Researcher: The target is a putative pterin-4-alpha-carbinolamine dehydratase.

Target sequence: MPRLSEAEIAEQLAQRPDWSLENNEIVRTFRLANFPAAIAFVTHVAFLAEAAGHHPDIDIRYNRVRLALTTHDAGGLTEKDFALAAAIDEIMG

Starting nanobody: QVQLVESGGGLVQAEGSLRLSCLVSGDYDDDDIQGWYRQAPGKQREFVARIASRGDILYADSVRGRFTISKDNSKKTLYLQMGSLQPEDTAVYYCRLLDFKVYWGQGTQVTVSS

Folding the sequences together gives this model.
């Protein structure tokens, strides 16, 4: 999977403006209603990630879940990162 | 509960400027995503600009270079400075905050005459 150019990344982010570019990663922090909701959300993300064969960094702080996506083998962002971000956004509706 | 109230809309001539304000009240995190969307008659609501955590800013291509988003956390106010306005910018502008759910304001009308 080829590394995306800066122009391609900008186009993808414009379609998903809740995600931010941080140091070769796309990042979104989800704030859930409470801790059980955060854990349930992470569990759903885990199933999506496993099915995609592509896994985010996950940081859980009480009701906040920070997800960071990058493609290490490509040294940057690829379409896999944005595809998983799209699937994750669908959990929230 | 979070409430959003927009103000500053109105009628302005092409090439003019306008500043929108959005007062955010209630219990929210300063790092919550805050932004502006707009909806022209007969069109879908579209993204304009947002500020994310750590002050990361994103603009839609159609407004980049002409609009500036900012916020003042002490005043709990989100701003949109709109410059070089064109008739195509005519729309209802909505303030949006993303917490564990999405909050919308009621909107403020911006009309740009030629």
């Amino acid at each position: 999977m080829p590394r995306l150019s800066e122009a391609e990344i900008a186009e993808q982010l414009a379609q998903r403006p809740d995600w931010s570019l941080e140091n070769n990663e796309i990042v979104r922090t989800f704030r859930l209603a409470n801790f059980p909701a955060a854990i349930a959300f992470v569990t759903h993300v885990a199933f999506l990630a496993e099915a995609a064969g592509h896994h985010p960094d996950i940081d859980i702080r009480y009701n906040r879940v920070r997800l960071a996506l990058t493609t290490h083998d490509a040294g940057g962002l690829t379409e896999k990162d944005f595809a998983l971000a799209a699937a994750i956004d669908e959990i929230m509706g | 509960q979070v409430q959003l109230v927009e103000s500053g809309g109105g009628l302005v001539q092409a090439e003019g400027s306008l500043r929108l304000s959005c007062l955010v009240s209630g219990d929210y995190d300063d790092d919550d995503i805050q932004g502006w969307y707009r909806q022209a008659p007969g069109k879908q609501r579209e993204f304009v600009a947002r500020i994310a955590s750590r002050g990361d800013i994103l603009y839609a291509d159609s407004v980049r270079g002409r609009f500036t988003i900012s916020k003042d956390n002490s005043k709990k106010t989100l701003y949109l400075q709109m410059g070089s306005l064109q008739p195509e910018d005519t729309a209802v502008y909505y303030c949006r905050l993303l917490d564990f759910k999405v909050y919308w304001g009621q909107g403020t009308q911006v009309t740009v005459s030629s």

Modeller: All structures and binding outcomes here are computational predictions, and none has been measured.

Researcher: Numbering each chain sequentially, what does p.Leu58Ile in the binder's CDR2 do?

Modeller: It scores below the starting design. Leu58 rests against target Pro17, whereas the isoleucine variant has no reliable pose. Branching closer to the backbone may spoil the fit against the proline ring.

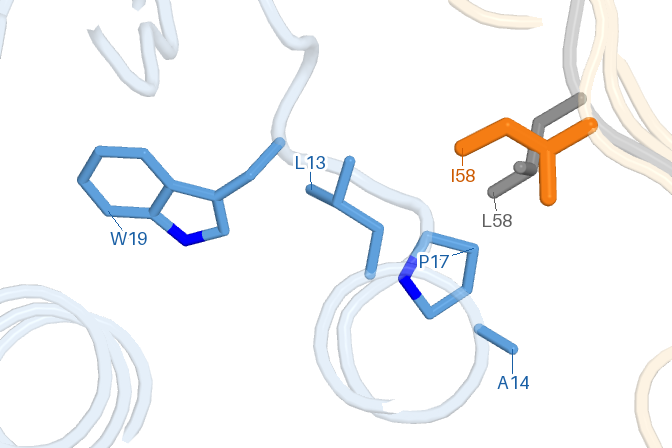
The p.Leu58Ile site, with the old side chain gray, the new one orange, and target Leu13, Ala14, Pro17 and Trp19 blue. Throughout, dashed lines are the polar contacts of just the one model drawn; only those that persist from model to model count as bonds in the text.

Researcher: And p.Tyr28Lys in CDR1?

Modeller: It is predicted to boost binding and becomes the current lead. Tyr28 only grazes target Arg31, and lysine makes no lasting contact, so the benefit looks indirect. Among other shifts, binder Asp29 takes over from Asp32 in forming a salt bridge to target Arg31, and binder Asp31 gains a hydrogen bond to target Thr29.

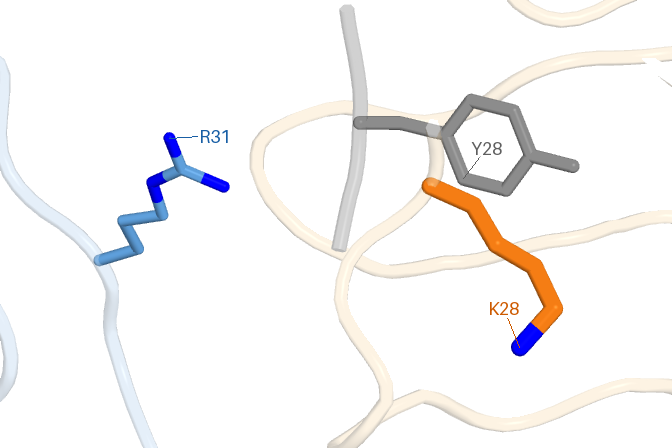
The p.Tyr28Lys site with target Arg31.

Researcher: What about p.Asp56Asn in CDR2?

Modeller: The modelled interaction gets much weaker. Asp56 lies against target Ser20 and Leu21 and hydrogen-bonds to the Leu21 backbone. Asparagine is similar in size but yields no dependable pose, suggesting that the carboxylate matters.

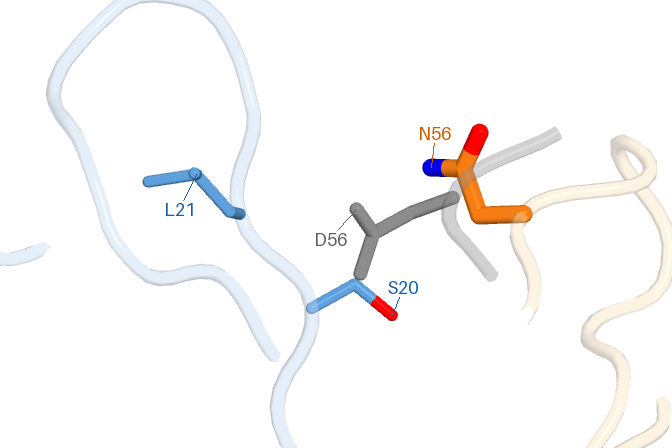
The p.Asp56Asn site with target Ser20 and Leu21.

Researcher: And with a CDR3 substitution added, p.Asp56Asn + p.Leu98Met?

Modeller: The pair scores far below the current lead. It replaces both the aspartate at target Ser20 and Leu21 and the leucine touching target Asp18, and the binder cannot be placed with confidence. Asparagine alone already does that, so methionine's effect is unclear.

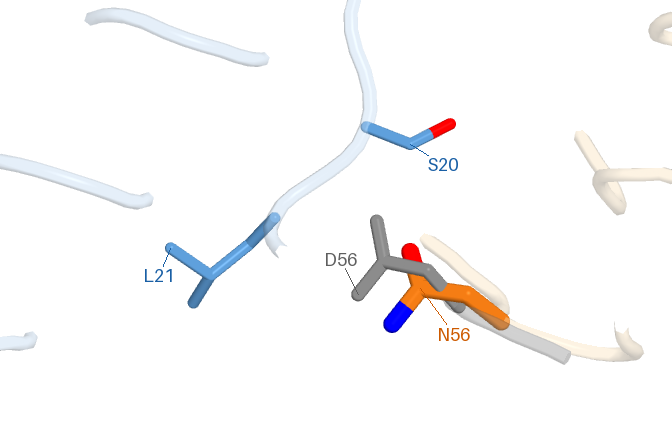
The p.Asp56Asn part of the pair, with target Ser20 and Leu21.

Researcher: How does p.Ile33Pro in CDR1 fare?

Modeller: It is predicted to diminish binding sharply. Ile33 sits against target Asp18, and with proline no convincing pose emerges. Proline restricts the backbone and removes an amide hydrogen, which may distort the loop's base.

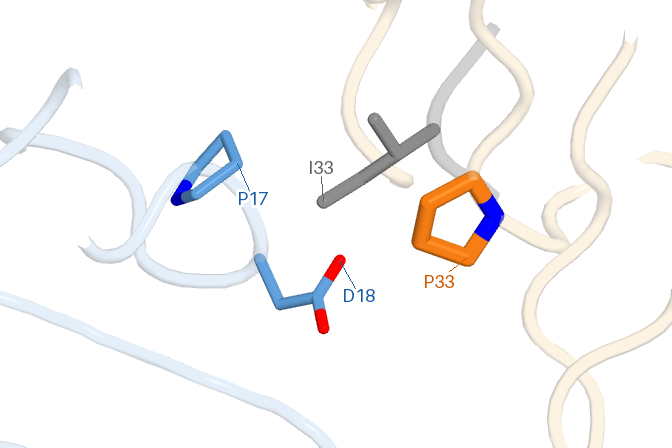
The p.Ile33Pro site with target Pro17 and Asp18.

Researcher: Back in CDR2, p.Asp56Met?

Modeller: That scores far below the current lead. Aspartate's contacts with target Ser20 and Leu21 give way to an uncertain pose. Together with asparagine, this suggests the site favors a short, charged hydrogen-bond acceptor.

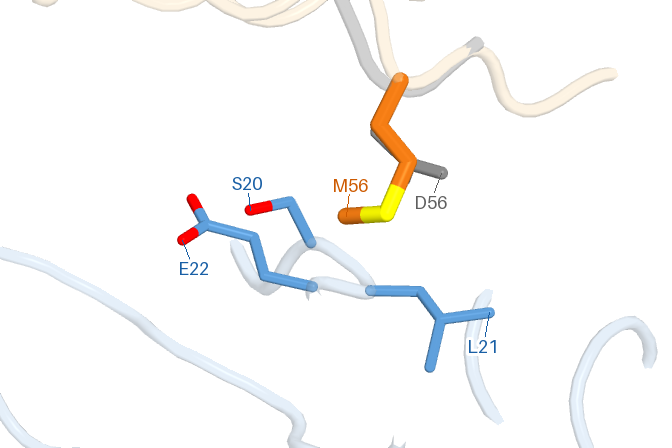
The p.Asp56Met variant laid onto the earlier pose, with target Ser20, Leu21 and Glu22.

Researcher: What about p.Arg54Glu + p.Phe100Thr, in CDR2 and CDR3?

Modeller: The modelled interaction gets weaker. Arg54 forms a salt bridge with target Glu22, while glutamate puts like charges together. Phe100 touches target Arg31, Leu32 and Ala33, but the smaller threonine keeps only Arg31. Either substitution could account for the drop.

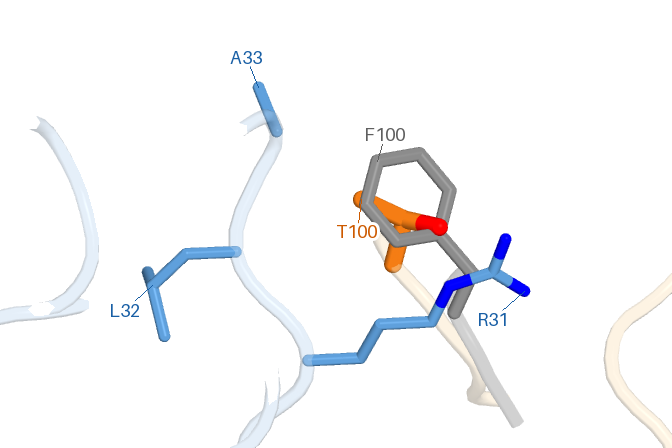
The p.Phe100Thr site with target Arg31, Leu32 and Ala33.

Researcher: And p.Asp99Ala in CDR3?

Modeller: It scores level with the current lead and is not kept. Both side chains merely brush target Arg31, so this acid seems dispensable. Elsewhere, binder Asp32 regains its bridge to that arginine while binder Asp31 loses its bond to target Thr29.

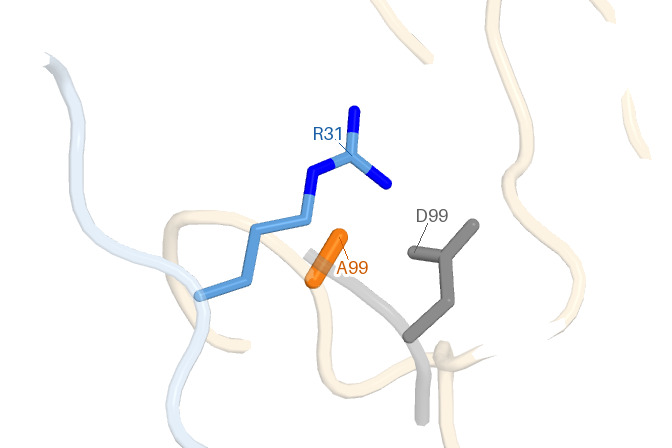
The p.Asp99Ala site with target Arg31.

Researcher: What does its neighbor p.Leu98Ala do?

Modeller: Predicted binding diminishes greatly. Leu98 leans on target Asp18, and trimming it to a methyl group leaves no trustworthy pose. With the rest of this loop unchanged, leucine's bulk may help position it.

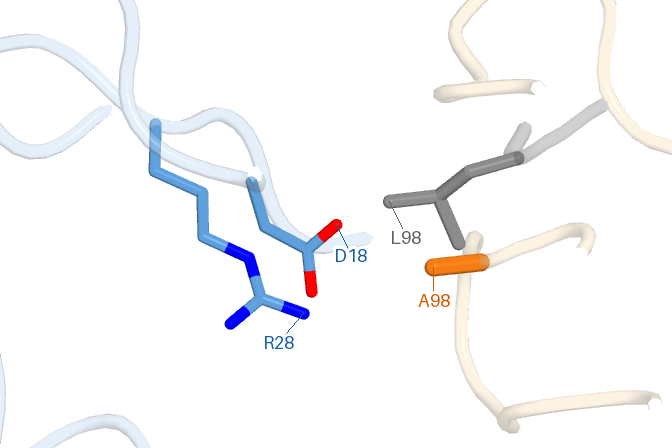
The p.Leu98Ala site with target Asp18 and Arg28.

Researcher: And p.Asp29Asn in CDR1?

Modeller: It scores below the current lead. Asp29 forms salt bridges with target Arg31 and Arg64, while neutral asparagine hardly engages either. These two strand arginines appear to favor a negative partner.

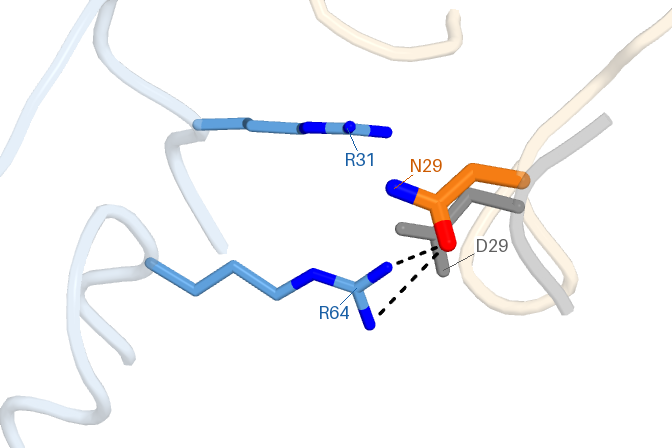
The p.Asp29Asn site with target Arg31 and Arg64.

Researcher: How about p.Leu98Ala + p.Phe100Thr, both in CDR3?

Modeller: The modelled interaction weakens. Ala98 retains little of leucine's contact with target Asp18. Thr100 hydrogen-bonds to the backbone of target Arg31 and touches target Met92, but gives up phenylalanine's packing against Arg31, Leu32 and Ala33. The new contacts apparently do not offset the losses.

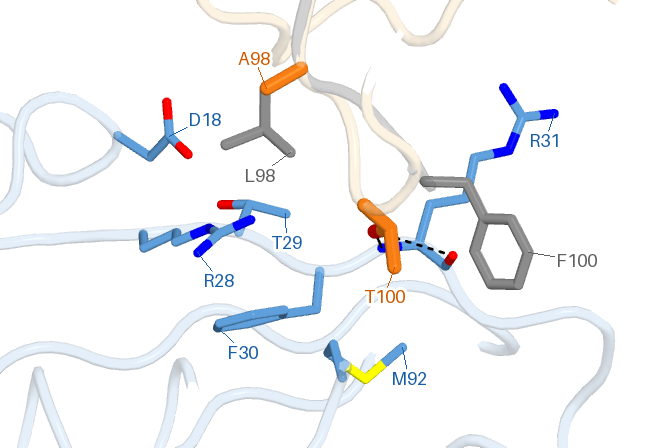
The p.Leu98Ala + p.Phe100Thr sites, old binder laid onto the new pose, with target Asp18, Arg31 and Met92.

Researcher: And p.Leu98Ala + p.Asp99Ala?

Modeller: This pair is predicted to boost binding, and both alanines join Lys28 in the current lead. Ala98 only skims target Asp18 and Arg28, but Ala99 now nestles against target Arg31. That arginine gains salt bridges from binder Asp27 and Asp32 and a hydrogen bond from the Asp27 backbone, while losing its bridge to binder Asp29.

Alone, Ala98 scores far lower and Ala99 changes little, so the gain belongs to the combination. Perhaps shrinking both lets CDR3 settle differently.

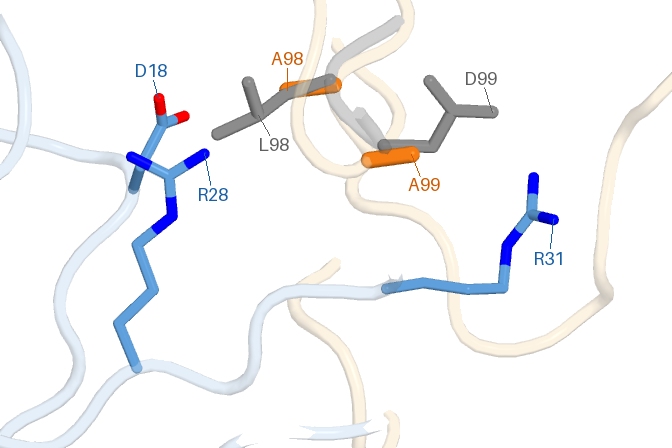
The p.Leu98Ala + p.Asp99Ala sites, old binder laid onto the new pose, with target Asp18, Arg28 and Arg31.

Researcher: What does p.Asp29Glu do in CDR1?

Modeller: It scores above the current lead and is carried forward. Both acids touch target Arg31 and bridge to target Arg64, so the contacts do not explain the gain. Glutamate's extra methylene may allow a more relaxed reach.

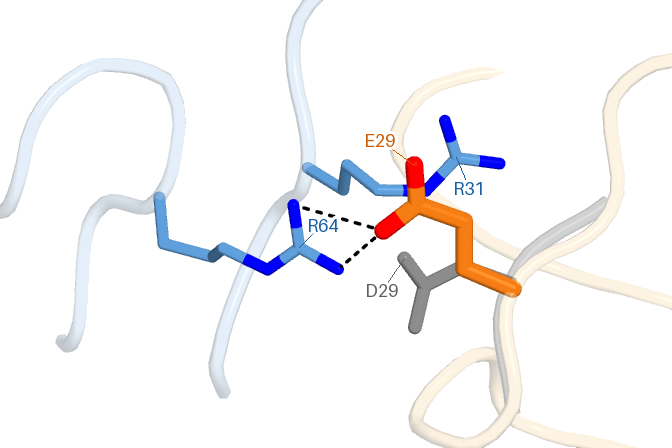
The p.Asp29Glu site with target Arg31 and Arg64.

Researcher: And p.Asp31Gly + p.Val102Pro, in CDR1 and CDR3?

Modeller: Together they are predicted to diminish binding. Glycine removes binder Asp31's salt bridge to target Arg64. Val102 has no stable target contact, and proline scarcely reaches target Met92. The lost bridge is a plausible cause, but both substitutions alter backbone flexibility, and this round cannot separate them.

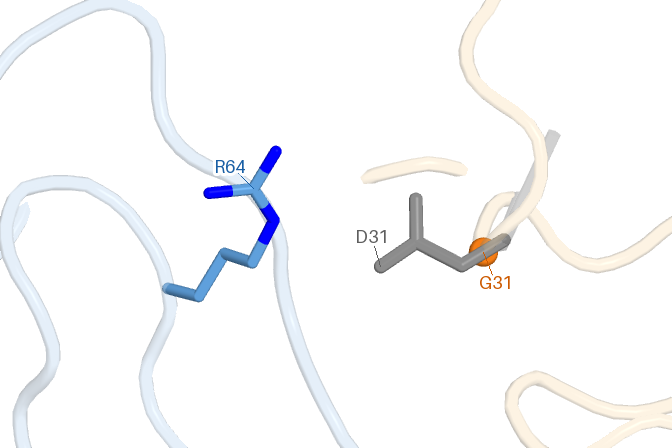
The p.Asp31Gly site with target Arg64.

Researcher: What about p.Gly55Ser in CDR2?

Modeller: It scores far below the current lead. Neither residue holds a target contact, so direct interactions offer no explanation. Farther away, binder Ala99 loses its packing against target Arg31, and binder Phe100 loses target Phe41 and Ile91. Glycine may permit a turn that helps seat the whole binder.

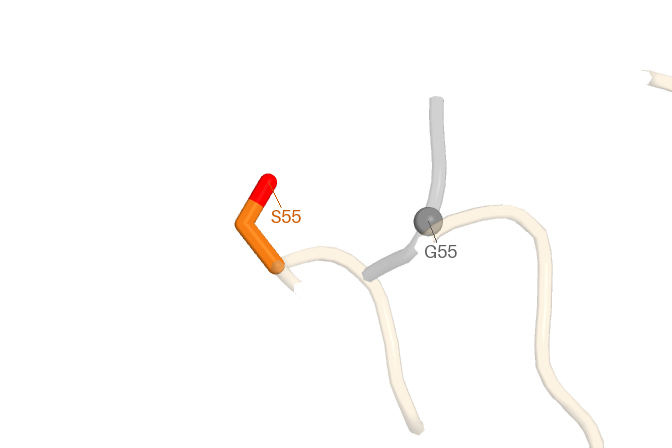
The p.Gly55Ser site, old binder laid onto the new pose, with no target residue near enough to draw.

Researcher: And p.Arg50Tyr, also in CDR2?

Modeller: The modelled interaction becomes far weaker. Arg50 lies against target Pro17 and hydrogen-bonds to target Ser20 and the backbones of Pro17 and Trp19. Tyrosine gives no reliable pose, probably because one hydroxyl cannot replace arginine's several donors.

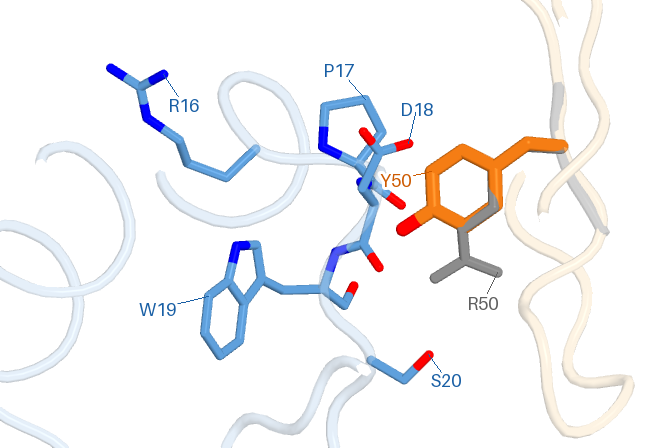
The p.Arg50Tyr variant laid onto the earlier pose, with target Arg16 through Ser20.

Researcher: How does p.Ile33Leu + p.Phe100Pro fare, in CDR1 and CDR3?

Modeller: It is predicted to diminish binding greatly. Leu33 keeps isoleucine's contact with target Asp18 but loses Arg28. Phe100 makes a backbone-to-backbone hydrogen bond with target Arg31 and fits against target Leu32, Phe41, Ile91 and Met92; proline touches only Thr29 and Arg31. Proline lacks both the aromatic ring and the amide hydrogen, a likely cost, though leucine may contribute.

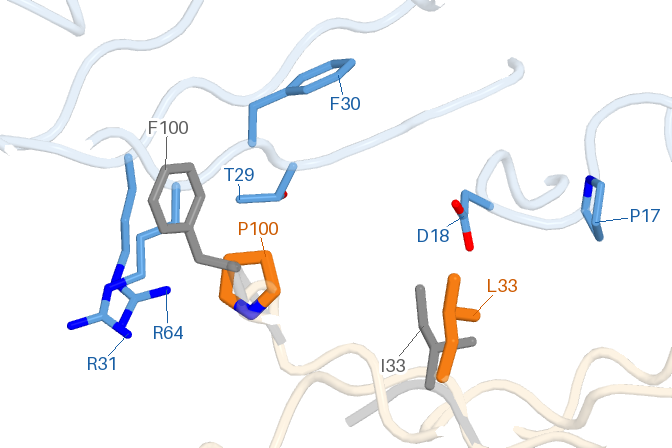
The p.Ile33Leu + p.Phe100Pro sites, old binder laid onto the new pose, with target Asp18, Thr29 and Arg31.

Researcher: And p.Glu29Asp + p.Asp31His in CDR1?

Modeller: That scores below the current lead. Binder position 29 keeps its contacts, but His31 only grazes target Arg64, where aspartate forms a salt bridge. The pair also reverses the earlier glutamate gain, so histidine's share is uncertain.

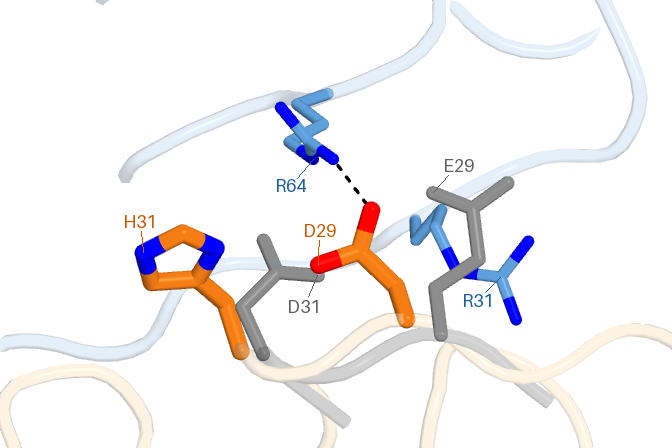
The p.Glu29Asp + p.Asp31His sites with target Arg31 and Arg64.

Researcher: What does p.Ala99Leu do in CDR3?

Modeller: The modelled interaction gets much weaker. Ala99 touches target Arg31 while its backbone hydrogen-bonds to target Arg28. With leucine the binder's placement becomes uncertain, suggesting too little room for a bulky side chain.

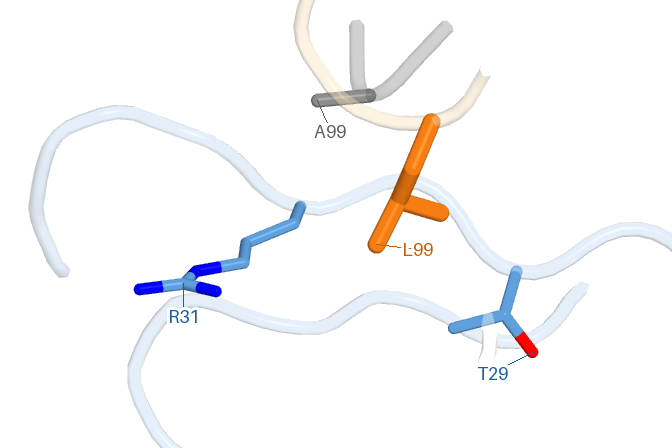
The p.Ala99Leu site with target Thr29 and Arg31.

Researcher: Which design scores highest overall?

Modeller: The one carrying p.Tyr28Lys + p.Asp29Glu + p.Leu98Ala + p.Asp99Ala. It scores far above the start, with a confidently predicted interface.

Its sequence: QVQLVESGGGLVQAEGSLRLSCLVSGDKEDDDIQGWYRQAPGKQREFVARIASRGDILYADSVRGRFTISKDNSKKTLYLQMGSLQPEDTAVYYCRLAAFKVYWGQGTQVTVSS

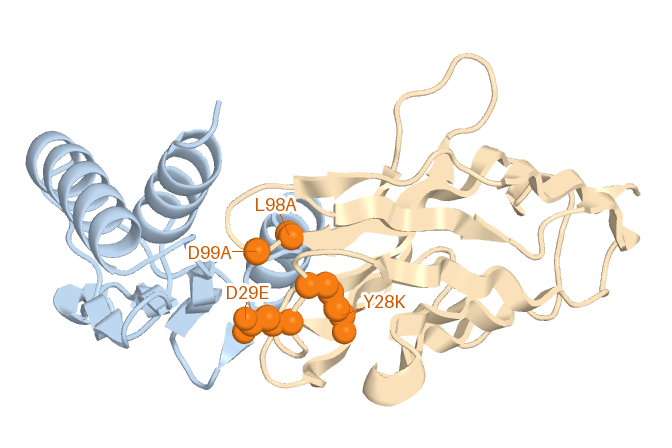
The whole final complex, target pale blue and binder pale orange, with side chains that differ from the start as orange spheres.

Researcher: What does this target want from a binder?

Modeller: The predictions favor an acidic CDR1, with Asp27 and Asp32 pairing with target Arg31, and Glu29 and Asp31 with target Arg64. At binder position 29, both charge and reach seem to count.

Along the target stretch from Pro17 to Ser20, they favor hydrogen bonds from binder Arg50 and Asp56, supported by packing. Binder Phe47 and Leu58 cover target Pro17, while binder Ile33 touches target Asp18 and binder Arg96 balances its charge.

In CDR3, they favor alanines at 98 and 99 together, followed by aromatic Phe100, whose backbone pairs with target Arg31 and which meets the hydrophobic patch of target Leu32, Phe41, Ile91 and Met92.

They argue against neutralizing binder positions 29 or 56, replacing Arg50 or Gly55, and placing proline at 33, isoleucine at 58 or leucine at 99. Shrinking position 98 is favored only when 99 shrinks with it.